# Fitting a Nanobody to a Helical Face of ATP Synthase Subunit Delta

The target is the delta subunit of ATP synthase from Eubacteriales, a protein that helps join the enzyme's catalytic head to its membrane-embedded motor. The binder is a nanobody, a single antibody domain that grips mainly through three loops, CDR1, CDR2 and CDR3. Residues are numbered sequentially along each chain as shown.

Target sequence: MAELVSKRYASALFELAFEEQKHHKVQEELAFIRSCIEDEPSFFELLKSPLITADEKKDIISNIFRDRVCMEVLNFLYIIIDKGREAYIKDIVNEYILLVDSVQNKVDAVAITAVPMEKQDLLMLQANLSKSSGKNIQLQNQVDPTIIGGVLVKIGDKVIDGTIKNRLATMQEQLSKILV

Starting design: QVQLVESGGGLVQPGGSLRLSCAASGSISNALLMGWYRQAPGKQRELVAHIYRGDQTEYADSVKGRFTISRDNAKNTVYLQMNSLKPEDTAVYYCNEIQLYPVRRPGLSVSEFVSWGQGTQVTVSS

This is the structural model for those sequences.
């Protein structure tokens, strides 16, 4: 339940920020808010308290953040208060950061094989390439009957020649040279 | 900024009682919240109880029915009556005050809303 709420709020803010090309600026501002909550635990307890009215919470938030964050982030905090989701603030920030990371690290690639790859083999190769490269590899299979054994991974105009015989370490090295 | 000094901590057997006091150097009648927090070794500081400006109270689930927060505005003092004490209540107990209307200025930090005492040790051991 907490994960679902946090993903929903983070996604809504991310979509708005991404459309305006300010998703990195918003990430920095959210990280600042998280650090404030982490550095002063009673501040987080104040935000969660049912004894403090929404208007009082917004006044405090405004006093601290109005000149430190963009209007979109300030308004987002007000929405969190109005919806009673203050307890999720740290989780929302963490989910937002994951969204920025996933877009920033995305790399499209094609696995070229002589015959179609099994779906599980394609997913395993995608996972191994992603882990090895530190990027979010989105791998599609394309069949080219003219190749002689193995797997060719294409990224843009560049091709990494890999054989099925456990040459993943070699492909990882070549991939690192291409993705610099 | 109000200075806060806790007292009343000590060693007590399980099932026993203690009353903590938090004396403020100035008026507490207009503080947004007064509260008690506690921190056991190796743990994060956690909320125990709050008392709001209108004398409404809230408690952590772990202490409900056993602890009572109260205040005496004439003495500028907040109390925590702790009954039916358990070994897991062992911690340093801190009093705090949260202001509603801090002075605005560039670089205002969250800590400027909050005043903390130095803490008093409560140990529950047989």
């Amino acid at each position: 339940m907490a994960e679902l709420v946090s993903k929903r709020y983070a996604s809504a803010l991310f979509e708005l920020a991404f459309e305006e090309q300010k998703h990195h600026k918003v990430q920095e501002e959210l990280a600042f808010i998280r650090s404030c909550i982490e550095d002063e635990p009673s501040f987080f307890e104040l935000l969660k308290s049912p004894l403090i009215t929404a208007d009082e919470k917004k006044d405090i938030i405004s006093n601290i953040f109005r000149d430190r964050v963009c209007m979109e982030v300030l308004n987002f905090l007000y929405i969190i208060i109005d919806k009673g989701r203050e307890a999720y603030i740290k989780d929302i920030v963490n989910e937002y950061i994951l969204l920025v990371d996933s877009v920033q690290n995305k790399v499209d690639a094609v696995a070229i094989t002589a015959v179609p790859m099994e779906k599980q083999d394609l997913l395993m190769l995608q996972a191994n390439l992603s882990k090895s490269s530190g990027k979010n590899i989105q791998l599609q299979n394309q069949v080219d009957p003219t190749i002689i054994g193995g797997v060719l991974v294409k990224i843009g105009d560049k091709v990494i020649d890999g054989t099925i015989k456990n040459r993943l370490a070699t492909m990882q090295e070549q991939l690192s040279k291409i993705l610099v | 900024q109000v200075q806060l000094v806790e007292s009343g901590g000590g060693l007590v057997q399980p099932g026993g009682s203690l009353r903590l006091s938090c004396a403020a150097s100035g008026s507490i009648s207009n503080a947004l919240l007064m509260g008690w927090y506690r921190q056991a070794p190796g743990k994060q500081r956690e909320l125990v109880a709050h008392i709001y400006r209108g004398d409404q109270t809230e408690y952590a689930d772990s202490v409900k029915g056993r602890f009572t927060i109260s205040r005496d505005n004439a003495k500028n003092t907040v109390y925590l009556q702790m009954n039916s004490l358990k070994p897991e209540d062992t911690a340093v107990y801190y009093c705090n005050e949260i202001q509603l209307y801090p002075v605005r200025r560039p670089g205002l930090s969250v800590s400027e809303f909050v005043s903390w005492g130095q803490g008093t040790q409560v140990t529950v051991s047989s």

The structures and the binding outcomes described here are all computed; nothing has been measured in the laboratory.

In its modelled pose, the starting design covers a face built from the target's helices and the loop between two of them. CDR3 does much of the work. Its V110 lies among the target's C36, E40, F43 and I64, a mostly oily patch with one acid at its edge, while I98 and L100 rest against L46 and I60. CDR1 offers L32 and L33 to I52. CDR2 places H50 against E45, and Y52 and E58 along the loop that holds S49 and L51. Framework residues Y37, L47 and W116 complete the contact around E40, S42 and E45. One blemish stands out: the binder's R104 lies near the target's R66, and like charges repel.

## T57V

The mutation T57V, in CDR2, replaces a small polar side chain with an oily one of similar size, and predicted affinity is essentially unchanged. Threonine only grazes the target's L51, and valine does the same. The likely reason for the flat result is that this side chain sits at the margin of the interface, where a change of polarity has little to act on. The working design keeps T57.

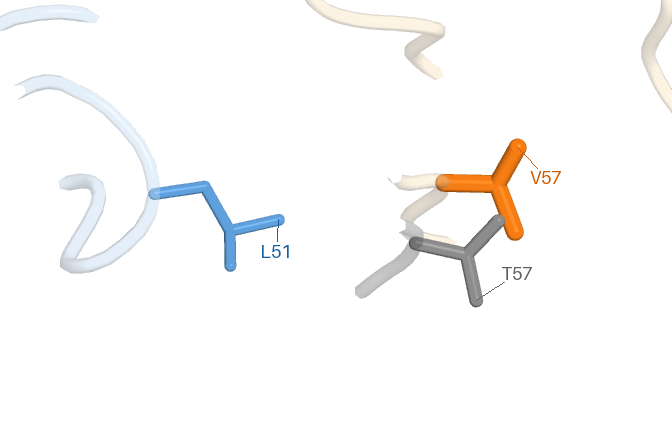
T57V in close-up, with the old side chain in gray, the new one in orange and the target's L51 in blue. Each close-up shows one of several predicted models, with close polar atoms joined by dashes; a bond that most other predictions lack is treated as absent in the text.

## V110P

V110P changes the CDR3 residue that sits among C36, E40, F43 and I64, and the design outperforms its parent in silico. Proline touches the same four target residues that valine did, so the contacts alone do not explain the gain. One plausible inference is that proline, the most rigid of the amino acids, helps hold the loop in its binding shape while still offering an oily surface. P110 joins the working design.

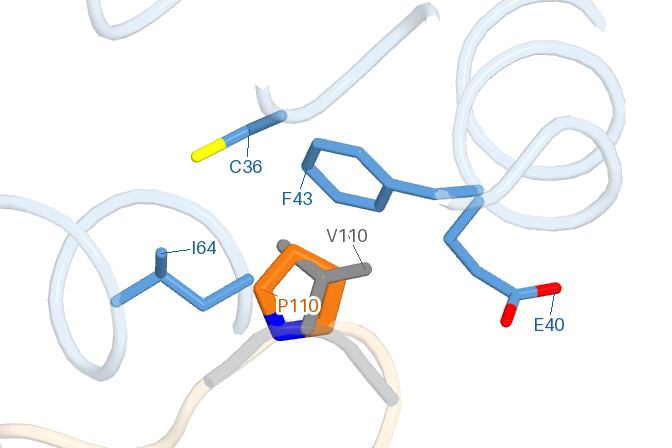
V110P in close-up, with the target's C36, E40, F43 and I64.

## N96D+R105I+P110L

This design makes three CDR3 mutations, N96D, R105I and P110L, and its predicted affinity is far lower. Locally, little looks wrong. D96 hydrogen-bonds to the target's S42, which N96 only brushed; I105 gains a backbone hydrogen bond to N63; and L110 covers the same patch as proline. The losses lie elsewhere: L33 leaves I52, Y37 leaves E45, and Y52 gives up its hydrogen bond to E56. The contacts cannot say which mutation is responsible. All three are dropped.

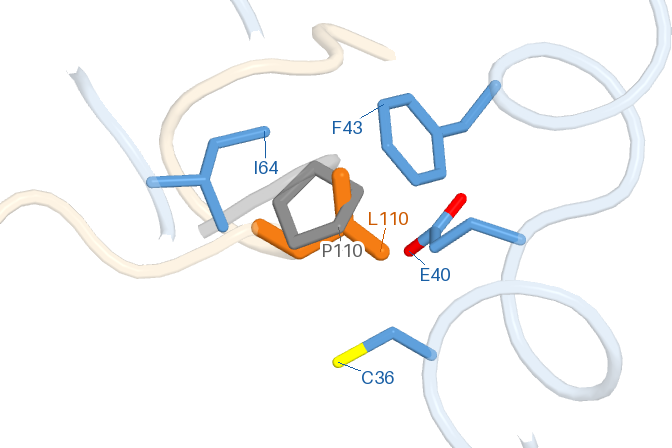
P110L in close-up, with the target's C36, E40, F43 and I64.

## H50N

H50N, in CDR2, trades histidine for the smaller asparagine, and the modelled interaction becomes much weaker. H50 rests firmly against the target's E45, whereas N50 hardly reaches it. Y37 also lets go of E45, and both CDR1 leucines shift from I52 to L46. A new hydrogen bond from Y52 to S49 does not make up the difference. Because this mutation was made alone, the drop belongs to it, and the shorter side chain's poorer reach is a reasonable explanation. H50 stays.

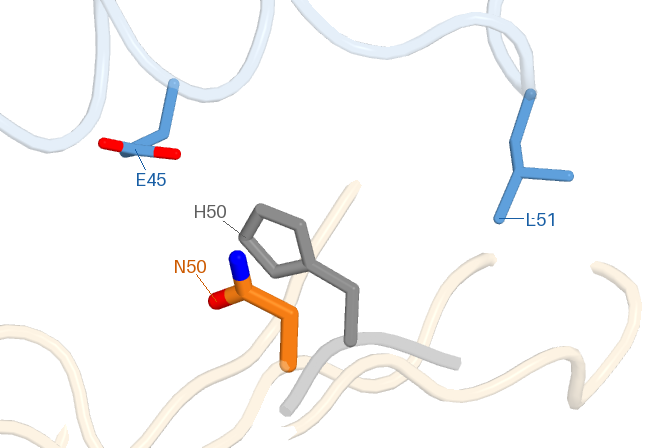
H50N in close-up, with the target's E45 and L51.

## L32V+R105F

Here L32V shortens a CDR1 side chain and R105F puts an aromatic ring in CDR3; together they underperform in silico. L32 lies against the target's I52, while V32 makes only glancing contact with L46 and I52, as might be expected of a smaller side chain. R105 had merely skimmed N63, and F105 finds no lasting partner at all. L47 also loses E45, although L33 gains L46. The two effects cannot be separated, and neither mutation is kept.

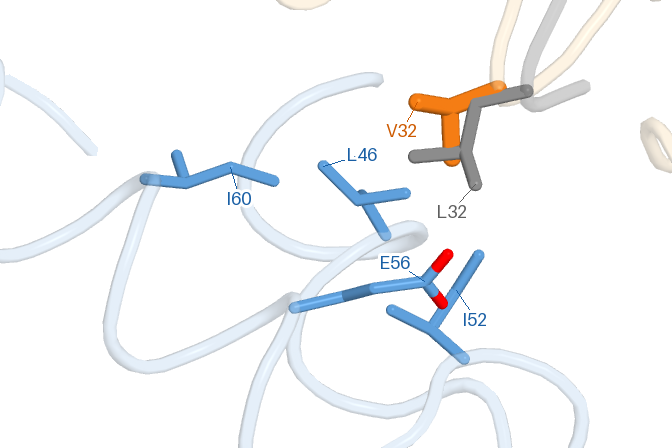
L32V in close-up, with the target's L46, I52, E56 and I60.

## N96H+P110G

N96H and P110G both fall in CDR3, and the predicted effect of the pair is strongly negative. H96 touches S42 as lightly as asparagine did. At position 110 the change is plain: proline fills the patch formed by C36, E40, F43 and I64, but glycine, with no side chain to offer, merely skims F32 and C36. That lost surface probably contributes, though N96H was present too. The working design remains as it was, with P110.

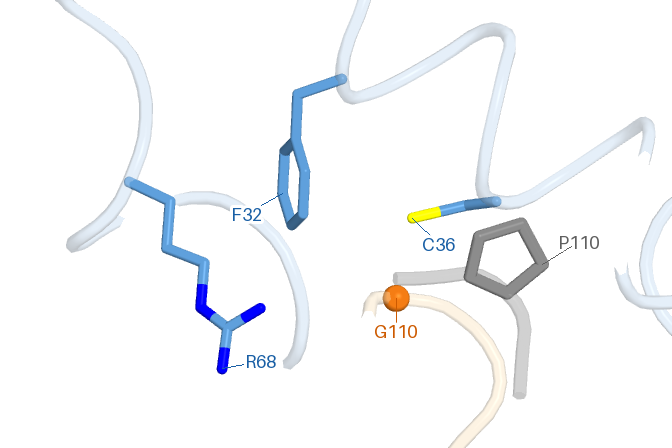
P110G in close-up, with the old binder laid onto the new pose and the target's F32, C36 and R68.

## T57I+S109L

T57I enlarges a CDR2 side chain and S109L places an oily one in CDR3, and this design has higher predicted affinity. I57 still only grazes L51. S109 had little more than a brush with I64, while L109 settles against the target's F32 and R68. CDR1 shifts as well, L32 moving from I52 to I60 and L33 from I52 to L46, while Y52 gains L46 and L47 loses E45. The new oily contact with F32 is the likelier source of the gain, but the pair was never split. Both mutations are carried forward.

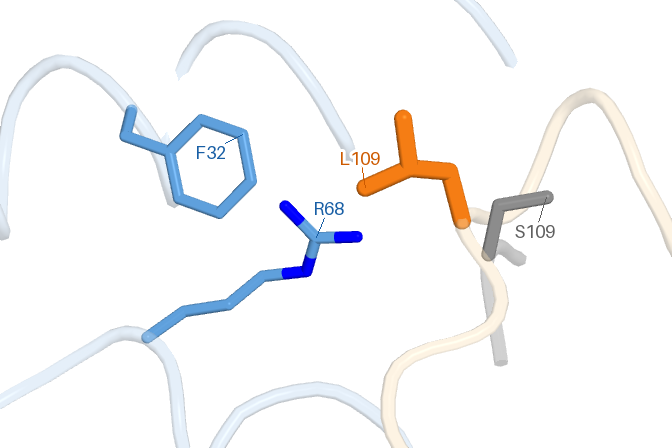
S109L in close-up, with the target's F32 and R68.

## S29E

S29E adds a negative charge in CDR1, and the predicted outcome is level with that of the working design. Neither serine nor glutamate makes a lasting contact with the target. The only notable shift is in CDR3, where V103 comes to rest against N63. A side chain this far from the target would be expected to matter little, whatever its charge. The working design retains S29.

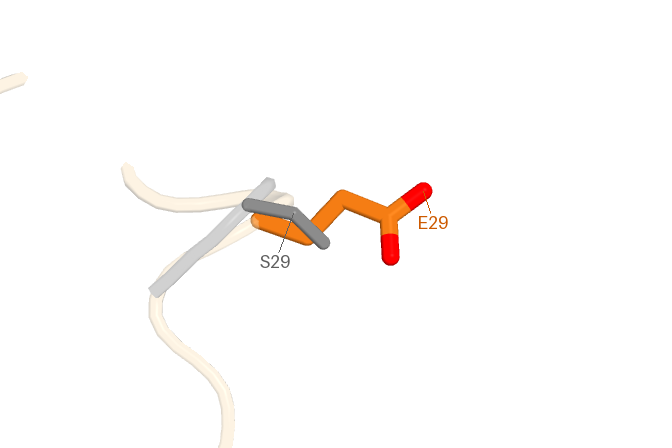
S29E in close-up, with no target residue near enough to be drawn.

## I98L+L108S+P110I

Three CDR3 mutations, I98L, L108S and P110I, combine in a design whose modelled interaction is far weaker. L98 abandons S42 and L46 for F43, and S108 trades an oily side chain's light touch on N63 and I64 for an equally light one on R68. I110 keeps proline's contacts and adds I64, so missing contact at 110 is not the problem. Around them, Y101 loses its hydrogen bond to D59, G107 its backbone pairing with N63, and L109 its hold on F32. No single culprit can be named, and all three are set aside.

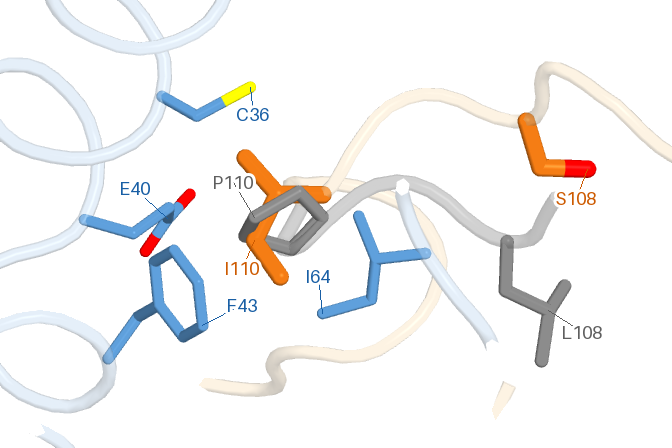
P110I and L108S in close-up, with the target's C36, E40, F43 and I64.

## E58Y+I98Y

E58Y, in CDR2, and I98Y, in CDR3, both introduce tyrosine, and predicted affinity is lower. Y58 still lies against L51 but loses the hydrogen bond that E58 makes to the target's S49. Y98 holds on to L46 and lets go of S42, and N96 loses its own hydrogen bond to S42. Gains at L108, which makes a backbone hydrogen bond to R68, and at P110, which reaches I64, do not compensate. Lost polar contact with the two serines fits the result, but the mutations are not separated. E58 and I98 stay.

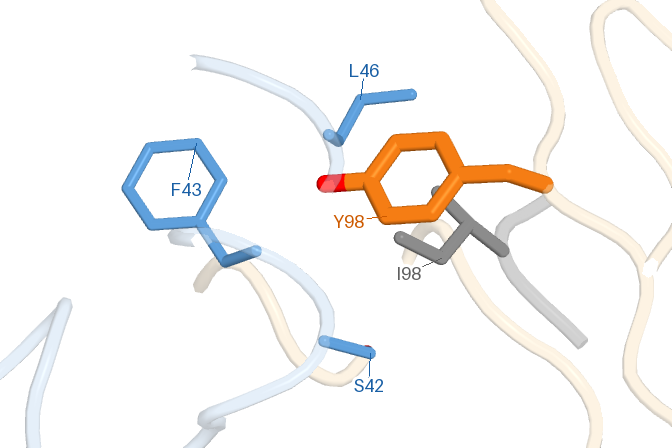
I98Y in close-up, with the target's S42, F43 and L46.

## G107T+P110L

G107T gives a CDR3 glycine a side chain, P110L again tries leucine beside it, and the design falls far short of its parent in silico. G107 normally forms backbone hydrogen bonds with N63 and R68; T107 forms neither and just grazes R68. L110 covers the proline's patch and I64 too. Meanwhile L109 loses F32, and Y101 loses D59. Threonine's added bulk may disturb the backbone pairing, although P110L could share the blame. Neither mutation is adopted.

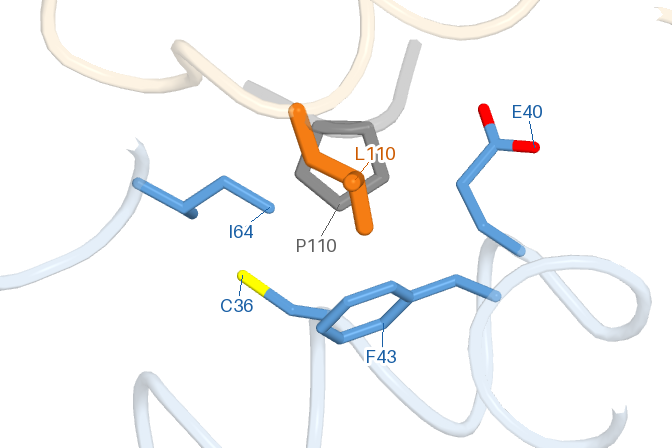
P110L in close-up, with the target's C36, E40, F43 and I64.

## L109G+V114T

L109G strips away a CDR3 side chain and V114T makes another polar, and the predicted effect is strongly negative. L109 lies against F32 and R68; G109 scarcely meets C36 and I64. T114, by contrast, keeps valine's contact with E40. The hydrogen bonds of Y101 to D59 and of G107 to N63 disappear as well. Losing the oily side chain at 109 is the more visible damage, though V114T is not cleared. The working design keeps L109 and V114.

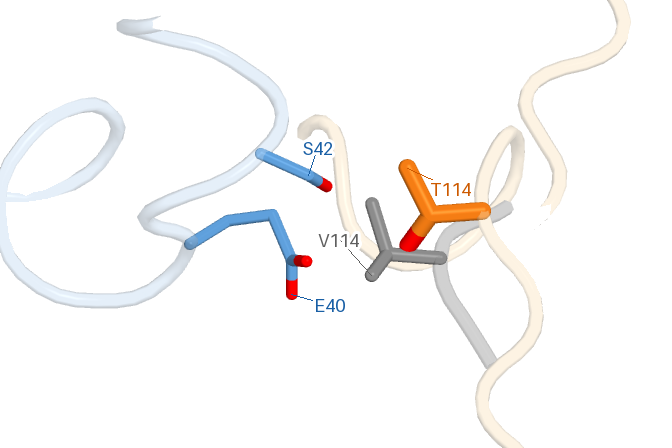
V114T in close-up, with the target's E40 and S42.

## L100I+P110I

L100I and P110I each put isoleucine into CDR3, and the pair underperforms in silico. L100 rests on the target's I60, but I100 touches nothing consistently. I110 again covers proline's patch and adds I64. R104 now presses against N63 and R66, bringing two positive charges together, which is probably unfavorable. The backbone pairing of G107 with N63 is lost too. Which mutation starts these shifts is unclear, and L100 and P110 are retained.

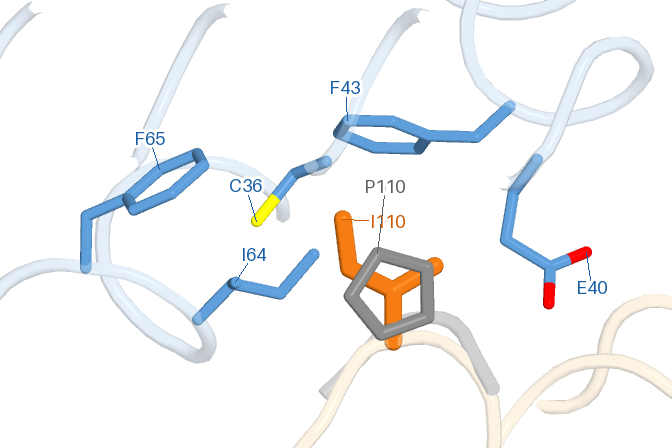
P110I in close-up, with the target's C36, E40, F43, I64 and F65.

## H50K+Q56I

Both mutations are in CDR2: H50K brings a full positive charge and Q56I an oily side chain. Predicted affinity is far lower. K50 forms a salt bridge with the target's E45, and I56 covers L51 just as glutamine did, so the direct contacts look sound. The losses are at neighbors: Y52 leaves L46, and the hydrogen bonds from E58 to S49 and from Y101 to D59 vanish. These may matter, but the contacts do not fully explain so large a drop. H50 and Q56 stay.

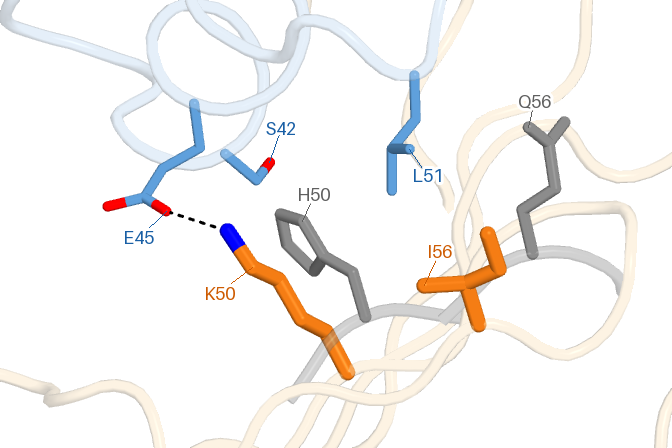
H50K and Q56I in close-up, with the target's S42, E45 and L51.

## Y52W+Y101F+L109F

This design alters aromatic and oily positions: Y52W in CDR2, with Y101F and L109F in CDR3. Its modelled interaction is weaker. W52 keeps the surface contacts with L46, L51 and I52 but loses tyrosine's hydrogen bond to S49. F101, lacking a hydroxyl, cannot keep the bond to D59. F109 still covers F32 and R68. V103 and R104 gain backbone hydrogen bonds to N63, without rescuing the design. The lost polar contacts are a fair partial explanation, and none of the three mutations is kept.

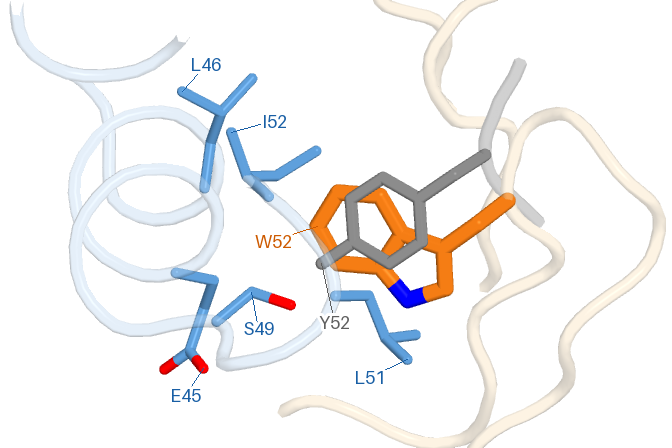
Y52W in close-up, with the target's E45, L46, S49, L51 and I52.

## S29E+Y101E+L108V

S29E returns, now joined by two CDR3 mutations, Y101E and L108V, and the design outperforms the working design in silico. E29 still touches nothing, and V108 grazes N63 and I64 as leucine did. E101 gives up the hydrogen bond to D59, unsurprisingly for two negative groups. In exchange, L47 regains E45, and V103 meets I60 and forms a backbone hydrogen bond to N63. Several oily contacts at L32, Y52 and I98 are lost, so the contacts do not clearly explain the gain. All three mutations are carried forward.

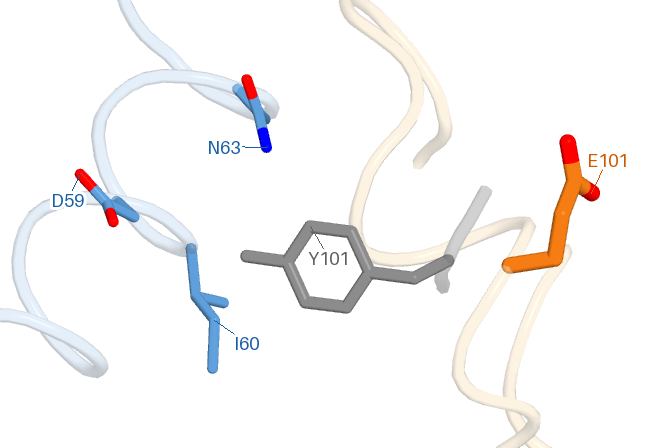
Y101E in close-up, with the target's D59, I60 and N63.

## The best design

The best design overall is this last one, which carries S29E, T57I, Y101E, L108V, S109L and V110P. Its predicted affinity is far higher than that of the starting design.

Final design: QVQLVESGGGLVQPGGSLRLSCAASGSIENALLMGWYRQAPGKQRELVAHIYRGDQIEYADSVKGRFTISRDNAKNTVYLQMNSLKPEDTAVYYCNEIQLEPVRRPGVLPSEFVSWGQGTQVTVSS

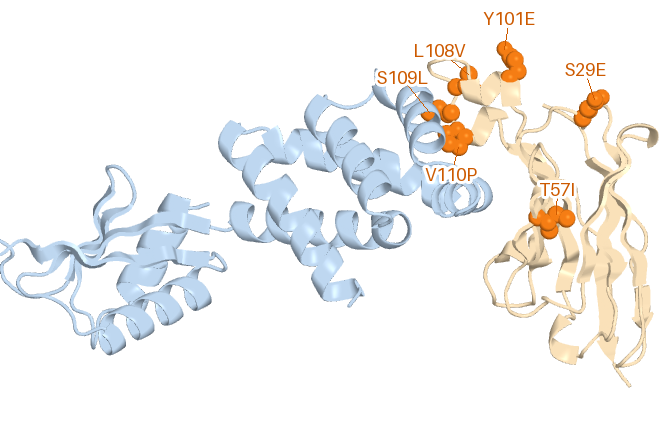
The whole final complex, with the target in pale blue, the binder in pale orange and the side chains that differ from the start as orange spheres.

## What this target wants from a binder

The predictions favor a CDR3 that lays an oily surface over the target's F32, C36, F43 and I64. Proline at 110 is the best-supported choice: it improves on valine by itself, and designs with leucine, isoleucine or glycine there all fall behind, though always with other mutations present. Since leucine and isoleucine keep the contacts, filling the patch is evidently not enough. Beside it, leucine at 109 suits F32 and R68; glycine and phenylalanine appear only in weaker designs, again in company.

Next to this patch, the predictions favor leaving G107 free to pair through its backbone with N63 and R68. In CDR2, histidine at 50 suits E45. Asparagine alone is strongly unfavorable, and lysine, tested with Q56I, does no better despite its salt bridge. Polar side chains that can hydrogen-bond to S49, such as Y52 and E58, also look worth keeping, as does leucine at 32 in CDR1.

Positions 29 and 57 tolerate change: S29E and T57V are each neutral alone. Position 101 is harder to read, since glutamate sits in the best design and phenylalanine in a weaker one, both alongside other mutations.

What the predictions advise against is shrinking the side chains that fill the oily patch, crowding G107, or trusting one attractive new contact. Several designs gain a hydrogen bond or salt bridge and still lose predicted affinity, so a mutation is best judged by what the whole interface keeps.